Reading an antibody interface with a HEAT repeat protein

The target is a HEAT repeat-containing protein from Bacteroidales: MAITSERLRQTFSEGGSQEIYKEVKAAGDFLGFARRYVFDVDYRVARSALWGLTKAMNEELSELQVILNELIDQAMQTENSSVRRLTLNIIERLKMDEDNLRTDFLDFCFEHMVSIEEFPGTQTLCMKLAYRMCTFYPELMDELKRTLEAMEIDYYKPAVKCLRKRILSGQYR

The starting binder is an antibody Fv: VH: QVQLVQSGAEVKKPGASVKVSCKAFGYTIALFDMHWVRQAPGQGLEWVGWINHNNGSTNYAQKFQGRVTMTRDTSISTAYMELSRLRSDDTAVYYCARASWIDKALDIWGQGTMVTVSS VL: DIQMTQSPSSVSASVGDRVTIACRASESVSNRLNWYQQRPGKAPQLLIYAASTLHSGVPSRFSGSGSGTDFTLTINSLQPEDFATYYCQQSYSAPFTFGGGTKLEIK

Structure prediction before any mutation:
């Protein structure tokens, strides 16, 4: 069955997201699907497309590497919390390298990982992404640790505090 | 060790320009914002402006708009502040300082450069 | 621009005393408030960032508190090396303004 914007707009369940993934897998074109729907101006289409893609294996998502910068731009610019979190989830499963370090995205991750107004899922994804980007430069890793130390931990949920503790203790990879 | 080393003292006449340099050691200058702060004799600290790490864009305090230019040359790890149309009330020590990422705290300071403007 | 007001402008104290310096912002700066120490003839040095977090190497006799508009630097059990001028600075929005400073002098 062909996937359409209308079908994606009407998909808002875990089961529906699994069916979207199975059909994209069967078609064998994750990049084409992403280019067509992930950046839709209608957040319901983008959200459902992203949600289906979160079901993919890392090897399948590697096709999306060529649109990493567009995914980063969406994560920073979107005003929809679900689109943001799902976009960050996909980004976290892609490669980042030193040659393409986006310091604007690092700024975004630093801000959102500490923001008490942000959802815990988004906070942890931002912290993981900041950690990965900071591994390229010791001075940036120092900034990350300094920022984590400055957090007033009583404001944060257990998942955020756990990841923070693992990074500060050197137990996170 | 991380440090900022500034150019030497300058004596200028009113109407002239001055260009102060700030060389970074022990870190990658392109990754951090650089701020400039001045202190007139016997006075407090005054923020002049900054050059941002993302794209080298600048933001200046309103009183310096049109007279100050902040630049950097990442190939020699050096930041610059140029102040034009100098007046006697520009006499001050000028500091460069590196900012932390999220808190924008000035965690590394240069030693300061005295600029004296007199006729 | 956010105005930063420090009080007092100067304070005389003895070694071993406890000193409190206040800093008030004209509008909320959240916890984006930094404290600097400046000894005569020297560049400022970062003391506290994010309102209450001690910078690396700063003795535990220093502490910061507050959020929003009202902030306090406290020095417990003053030492001879603590006689200096102290500045607060908001780093919430440009221009990143400083307080007027508080000179701490030996009594």
């Amino acid at each position: 069955m062909a996937i359409t914007s209308e079908r994606l707009r009407q998909t808002f369940s875990e089961g529906g997201s699994q069916e979207i993934y199975k059909e994209v897998k069967a078609a064998g074109d994750f990049l084409g699907f992403a280019r067509r729907y992930v950046f839709d101006v209608d957040y319901r289409v983008a959200r459902s497309a992203l949600w289906g893609l979160t079901k993919a294996m890392n090897e399948e998502l590697s096709e999306l590497q060529v649109i990493l910068n567009e995914l980063i731009d969406q994560a920073m610019q979107t005003e929809n919390s679900s689109v943001r979190r799902l976009t960050l989830n996909i980004i976290e499963r892609l490669k980042m390298d030193e040659d393409n370090l986006r310091t604007d995205f690092l700024d975004f991750c630093f801000e959102h990982m500490v923001s008490i107004e942000e959802f815990p899922g988004t906070q942890t994804l931002c912290m993981k992404l900041a950690y990965r980007m900071c591994t390229f430069y010791p001075e940036l890793m120092d900034e990350l640790k300094r920022t984590l130390e400055a957090m007033e931990i009583d404001y944060y949920k257990p998942a955020v505090k756990c990841l923070r503790k693992r990074i500060l203790s050197g137990q996170y990879r | 060790q991380v440090q900022l080393v500034q150019s030497g003292a300058e004596v200028k006449k009113p109407g002239a320009s001055v260009k102060v340099s700030c060389k970074a050691f022990g870190y990658t200058i392109a990754l951090f914002d650089m701020h400039w702060v001045r202190q007139a004799p016997g006075q407090g600290l005054e923020w002049v402006g900054w050059i941002n790490h993302n794209n080298g864009s600048t933001n200046y305090a309103q009183k310096f708009q049109g007279r100050v230019t902040m630049t950097r040359d990442t190939s020699i790890s050096t930041a610059y502040m140029e102040l034009s149309r100098l007046r006697s009330d520009d006499t001050a020590v000028y500091y460069c300082a590196r900012a932390s990422w999220i808190d924008k705290a000035l965690d590394i300071w240069g030693q300061g450069t005295m600029v004296t403007v007199s006729s | 621009d956010i105005q930063m007001t420090q009080s007092p402008s100067s304070v005389s104290a003895s070694v071993g005393d406890r000193v409190t310096i206040a800093c008030r912002a004209s509008e909320s700066v959240s916890n984006r408030l930094n404290w600097y120490q400046q000894r005569p003839g020297k560049a400022p040095q970062l003391l506290i960032y994010a309102a209450s977090t001690l910078h690396s190497g700063v003795p535990s006799r220093f502490s910061g508190s507050g959020s929003g508009t009202d902030f306090t630097l406290t020095i417990n059990s003053l030492q001879p090396e603590d006689f200096a001028t102290y500045y607060c600075q908001q780093s919430y929005s440009a221009p990143f303004t400083f307080g007027g400073g508080t000179k701490l002098e030996i009594k």

HC and LC mark the binder's heavy and light chains, and numbering is sequential along each chain. The site on the target is mostly helical. One stretch includes T103, D104, L106, D107, F110, E111 and V114, and another includes Y137, E139, L140, E143, R146, T147 and A150, so hydrophobic side chains lie among acidic ones and an arginine.

All structures and outcomes here are computed, with nothing measured in a lab. Each mutant is made from, and compared with, the best design so far, called the parent.

Mutant 1. Does combining HC Y to K at position 27 with HC H to S at position 53 outperform the parent? Prediction: No, it underperforms by a wide margin. In the parent, HC Y27 in CDR-H1 rests against target E139, while HC H53 in CDR-H2 touches target T103 and hydrogen-bonds to target D107. The mutant cannot be placed reliably on the target, and neither mutation can be blamed alone.

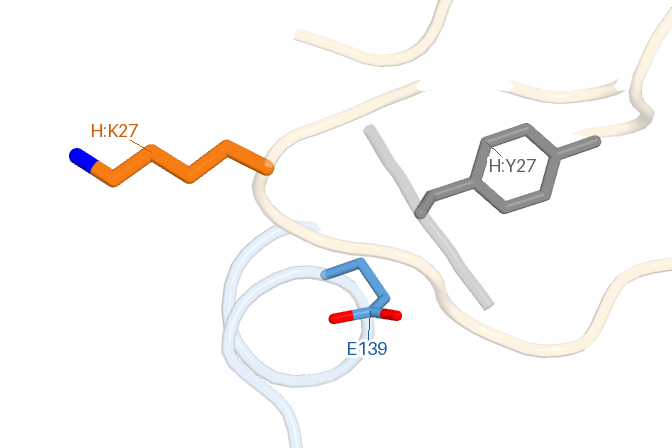
HC Y to K at position 27 is overlaid on the parent's pose near target E139, with the old side chain gray, the new one orange and the target's residues blue. Each close-up shows one of several predicted models, with close polar atoms joined by dashes; the text goes by what most predictions agree on, which may be fewer bonds.

Mutant 2. Is HC N to L at position 54 a downgrade from the parent? Prediction: Yes, a downgrade. HC N54 in CDR-H2 hydrogen-bonds to target T103, D107 and the backbone of D104. The mutant's position is uncertain, but a leucine side chain cannot make these bonds, which probably explains the loss.

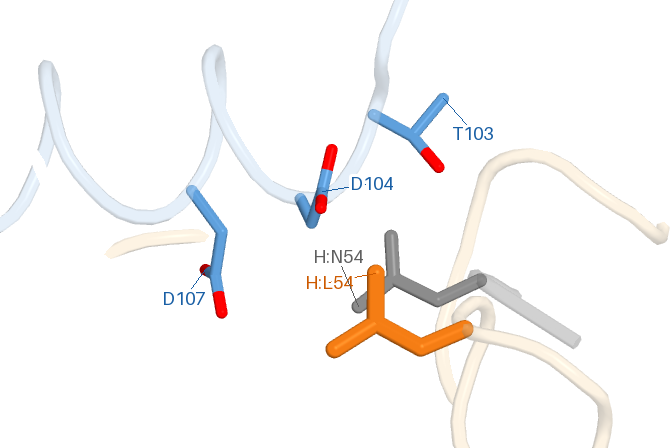
HC N to L at position 54 is shown with target T103, D104 and D107.

Mutant 3. HC F to P at position 32: keep or toss? Prediction: Toss; modelled binding worsens. HC F32 in CDR-H1 lies against target E139, L140 and E143, whereas the mutant has no dependable binding geometry. Losing the broad hydrophobic ring is a likely cause, and proline may also distort the loop.

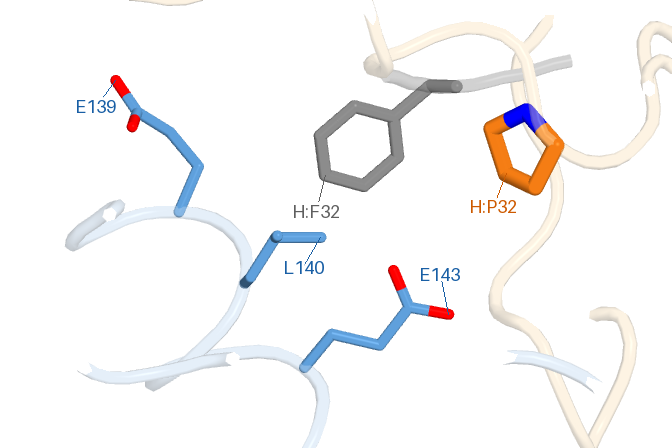
HC F to P at position 32 is shown with target E139, L140 and E143.

Mutant 4. Does LC Y to E at position 49 improve recognition of the target? Prediction: No, recognition worsens. LC Y49, a framework residue, leans on target R146 and A150 and hydrogen-bonds to the R146 backbone. Glutamate might seem a natural partner for arginine, but no convincing complex emerges, perhaps because it offers neither the ring nor the hydroxyl.

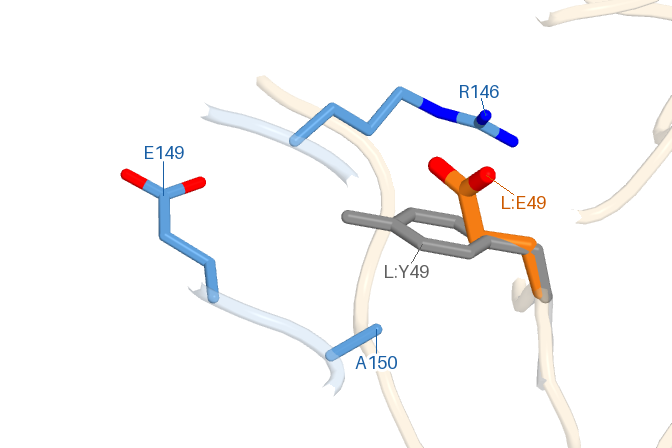
HC and target aside, the mutation is LC Y to E at position 49, overlaid on the parent's pose near target R146, E149 and A150.

Mutant 5. Does HC D to Y at position 103 outperform the parent? Prediction: Yes, it does. HC D103 in CDR-H3 only grazes target R146 and A150, while tyrosine settles against target T147 and A150. A ring plausibly covers these small side chains better than a short, charged group can. This mutant becomes the parent.

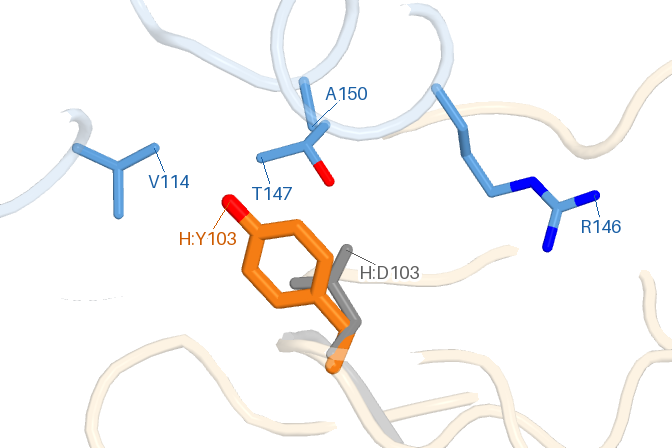
HC D to Y at position 103 is shown with target V114, R146, T147 and A150.

Mutant 6. Should HC T to I at position 28 count as a downgrade? Prediction: No, essentially a lateral move. This CDR-H1 position loses its side-chain hydrogen bond to target E139, retains the backbone one and gains contact with target Y137. Elsewhere, HC F32 loses contact with target E143, and HC I102 with target V114. The changes seem to cancel, and the parent keeps threonine.

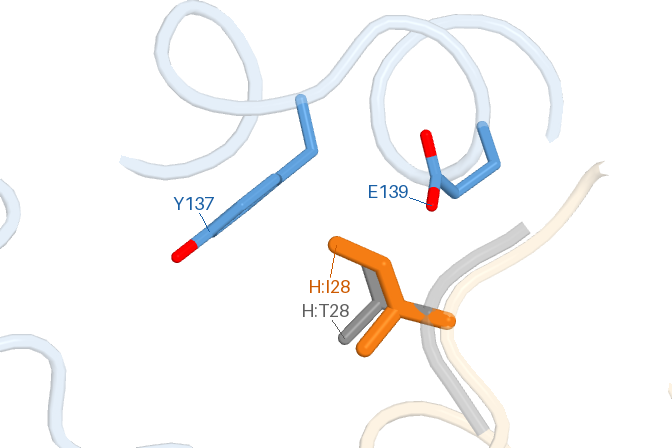
HC T to I at position 28 is shown with target Y137 and E139.

Mutant 7. HC S to E at position 100: keep or toss? Prediction: Toss; expected binding falls sharply. HC S100 in CDR-H3 just brushes target E143 and R146, and the mutant finds no reliable placement. A long, charged side chain may be hard to fit where serine sits.

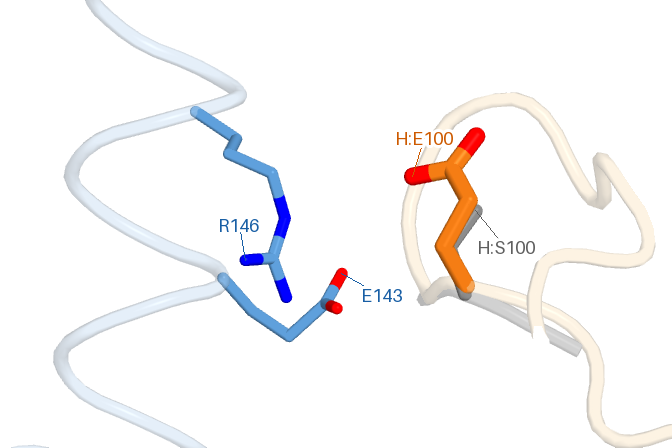
HC S to E at position 100 is shown with target E143 and R146.

Mutant 8. Does HC Y to F at position 103 improve recognition? Prediction: No, recognition is about the same. Phenylalanine still meets target A150, although its contact with target T147 lapses, as does that of HC L31 with target E139. The hydroxyl appears dispensable, but the parent retains tyrosine.

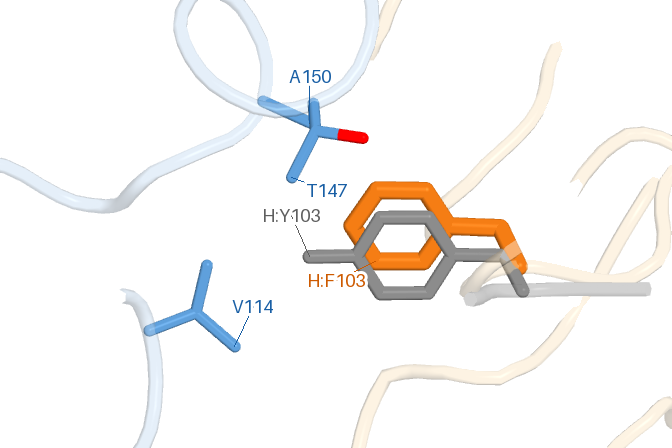
HC Y to F at position 103 is shown with target V114, T147 and A150.

Mutant 9. Is it fair to say that HC Y to V at position 103 outperforms the parent? Prediction: No, it underperforms. Where tyrosine reaches target T147 and A150, valine makes no lasting contact, and HC I102 also loses target V114. Hydrophobicity without reach seems insufficient here.

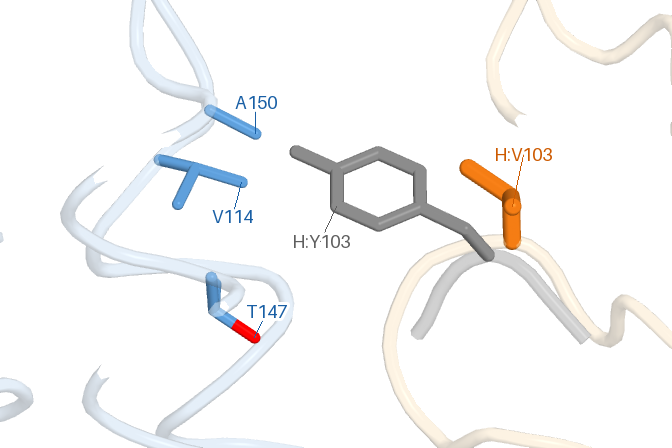
HC Y to V at position 103 is shown with target V114, T147 and A150.

Mutant 10. Is HC Y to E at position 103 a step down from the parent? Prediction: Yes, a step down. Tyrosine's packing gives way to glancing contact with target R146, T147 and A150. HC D107 gains contact with target R146, while HC I102 loses target V114. Taken together, the variants at HC position 103 suggest a preference for an aromatic ring.

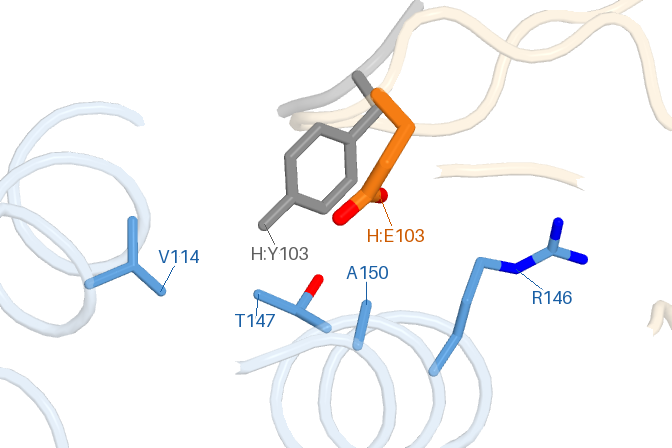
HC Y to E at position 103 is shown with target V114, R146, T147 and A150.

Mutant 11. HC I to L at position 102: keep or toss? Prediction: Keep; modelled binding improves greatly. At this CDR-H3 position, both side chains touch target F110, E111, V114 and T147, so the contacts do not explain the gain. Leucine branches farther from the backbone and may simply fit more comfortably. This mutant becomes the parent.

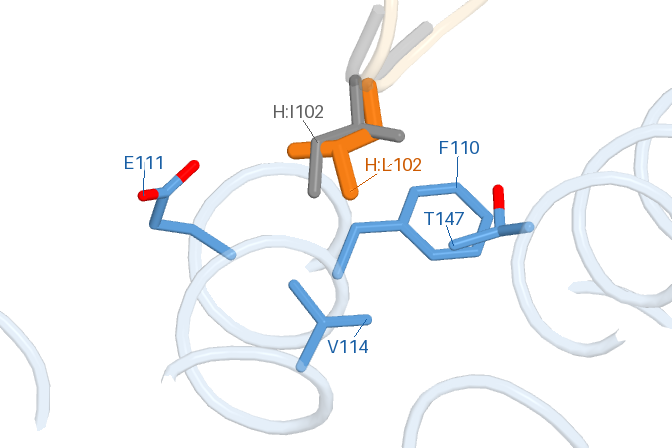
HC I to L at position 102 is shown with target F110, E111, V114 and T147.

Mutant 12. Does HC F to H at position 32 confer better recognition? Prediction: No, recognition worsens. Histidine stays against target E143 but loses target E139 and L140. As with proline, the result suggests that this spot favors a larger, hydrophobic side chain.

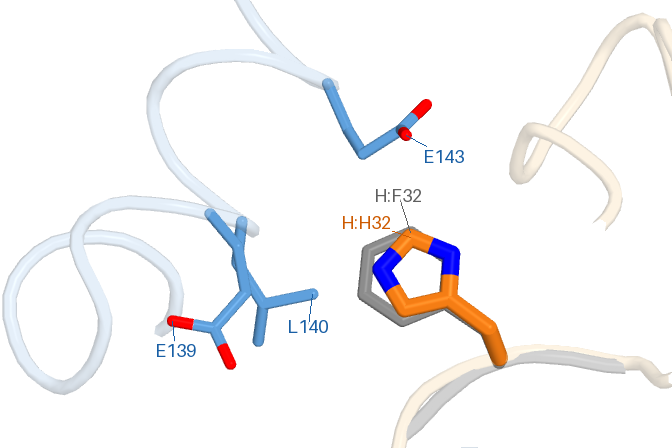
HC F to H at position 32 is shown with target E139, L140 and E143.

Mutant 13. Does HC S to K at position 100 outperform the parent? Prediction: No, it falls far short. Serine lightly touches target E143 and R146; with lysine the binder sits differently, and the new side chain only skims target E139 and E143. Since both charges fare badly here, limited room is a plausible explanation.

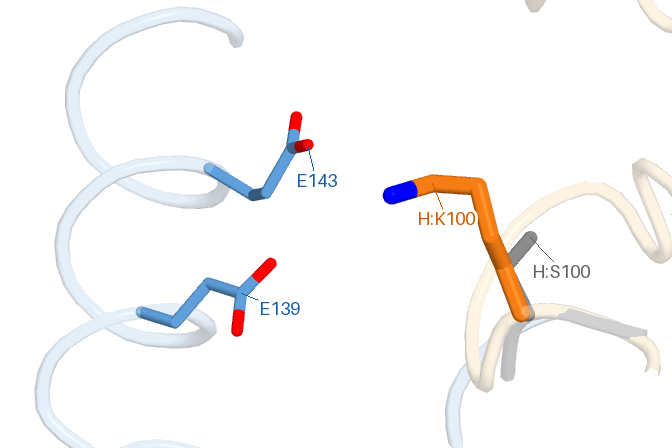
HC S to K at position 100 is shown near target E139 and E143, with the parent overlaid on the mutant's pose.

Mutant 14. Is HC D to T at position 107, together with LC H to E at position 55, a downgrade? Prediction: No, an upgrade. HC D107 in CDR-H3 forms a salt bridge with target R146 but lies near the like-charged target E143; threonine is neutral and hardly reaches R146. In CDR-L2, where LC H55 has no steady contact, LC E55 takes over the salt bridge. HC Y27 also gains contact with target E139, HC R98 no longer sits close to target R146, and HC L102 loses target T147. Moving the negative charge may preserve attraction while easing repulsion, though neither mutation is tested alone. Both are carried forward.

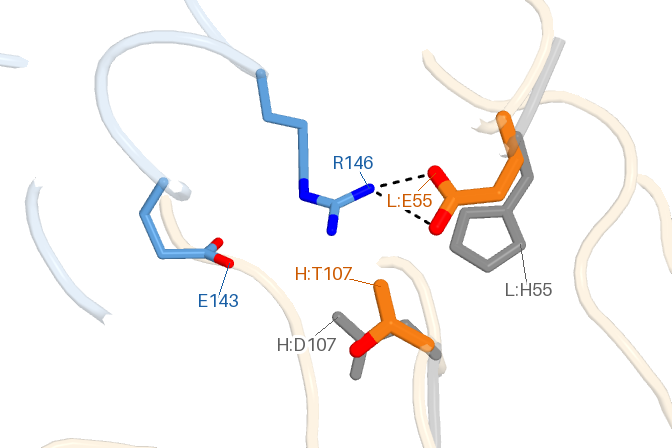
HC D to T at position 107 and LC H to E at position 55 are shown with target E143 and R146.

The best design of the series is mutant 14, which carries HC L102, HC Y103, HC T107 and LC E55. It ranks far above the start, with a confidently predicted interface.

Its sequence is: VH: QVQLVQSGAEVKKPGASVKVSCKAFGYTIALFDMHWVRQAPGQGLEWVGWINHNNGSTNYAQKFQGRVTMTRDTSISTAYMELSRLRSDDTAVYYCARASWLYKALTIWGQGTMVTVSS VL: DIQMTQSPSSVSASVGDRVTIACRASESVSNRLNWYQQRPGKAPQLLIYAASTLESGVPSRFSGSGSGTDFTLTINSLQPEDFATYYCQQSYSAPFTFGGGTKLEIK

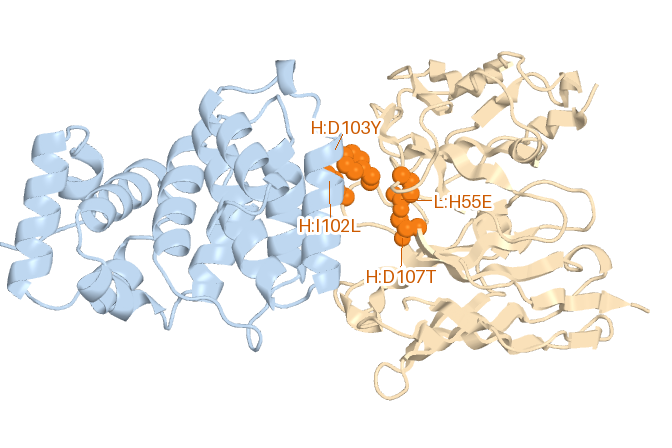
The whole final complex is shown with the target pale blue, the binder pale orange and the side chains that differ from the start as orange spheres.

The predictions favor a hydrophobic CDR-H3 at this site. HC W101, never varied here, spans target L106, F110 and L140 and their polar neighbors. Beside it, leucine is preferred at HC 102, against target F110 and V114, and an aromatic ring at HC 103, over target A150. Around this core, they favor phenylalanine at HC 32, hydrogen-bonding asparagine at HC 54 and tyrosine at LC 49, while HC 28 accepts threonine or isoleucine. Near target E143 and R146, the preferred combination is neutral HC T107 with acidic LC E55. They argue against long, charged side chains at HC 100, valine or an acid at HC 103, and replacing HC Y27 and HC H53 together with lysine and serine.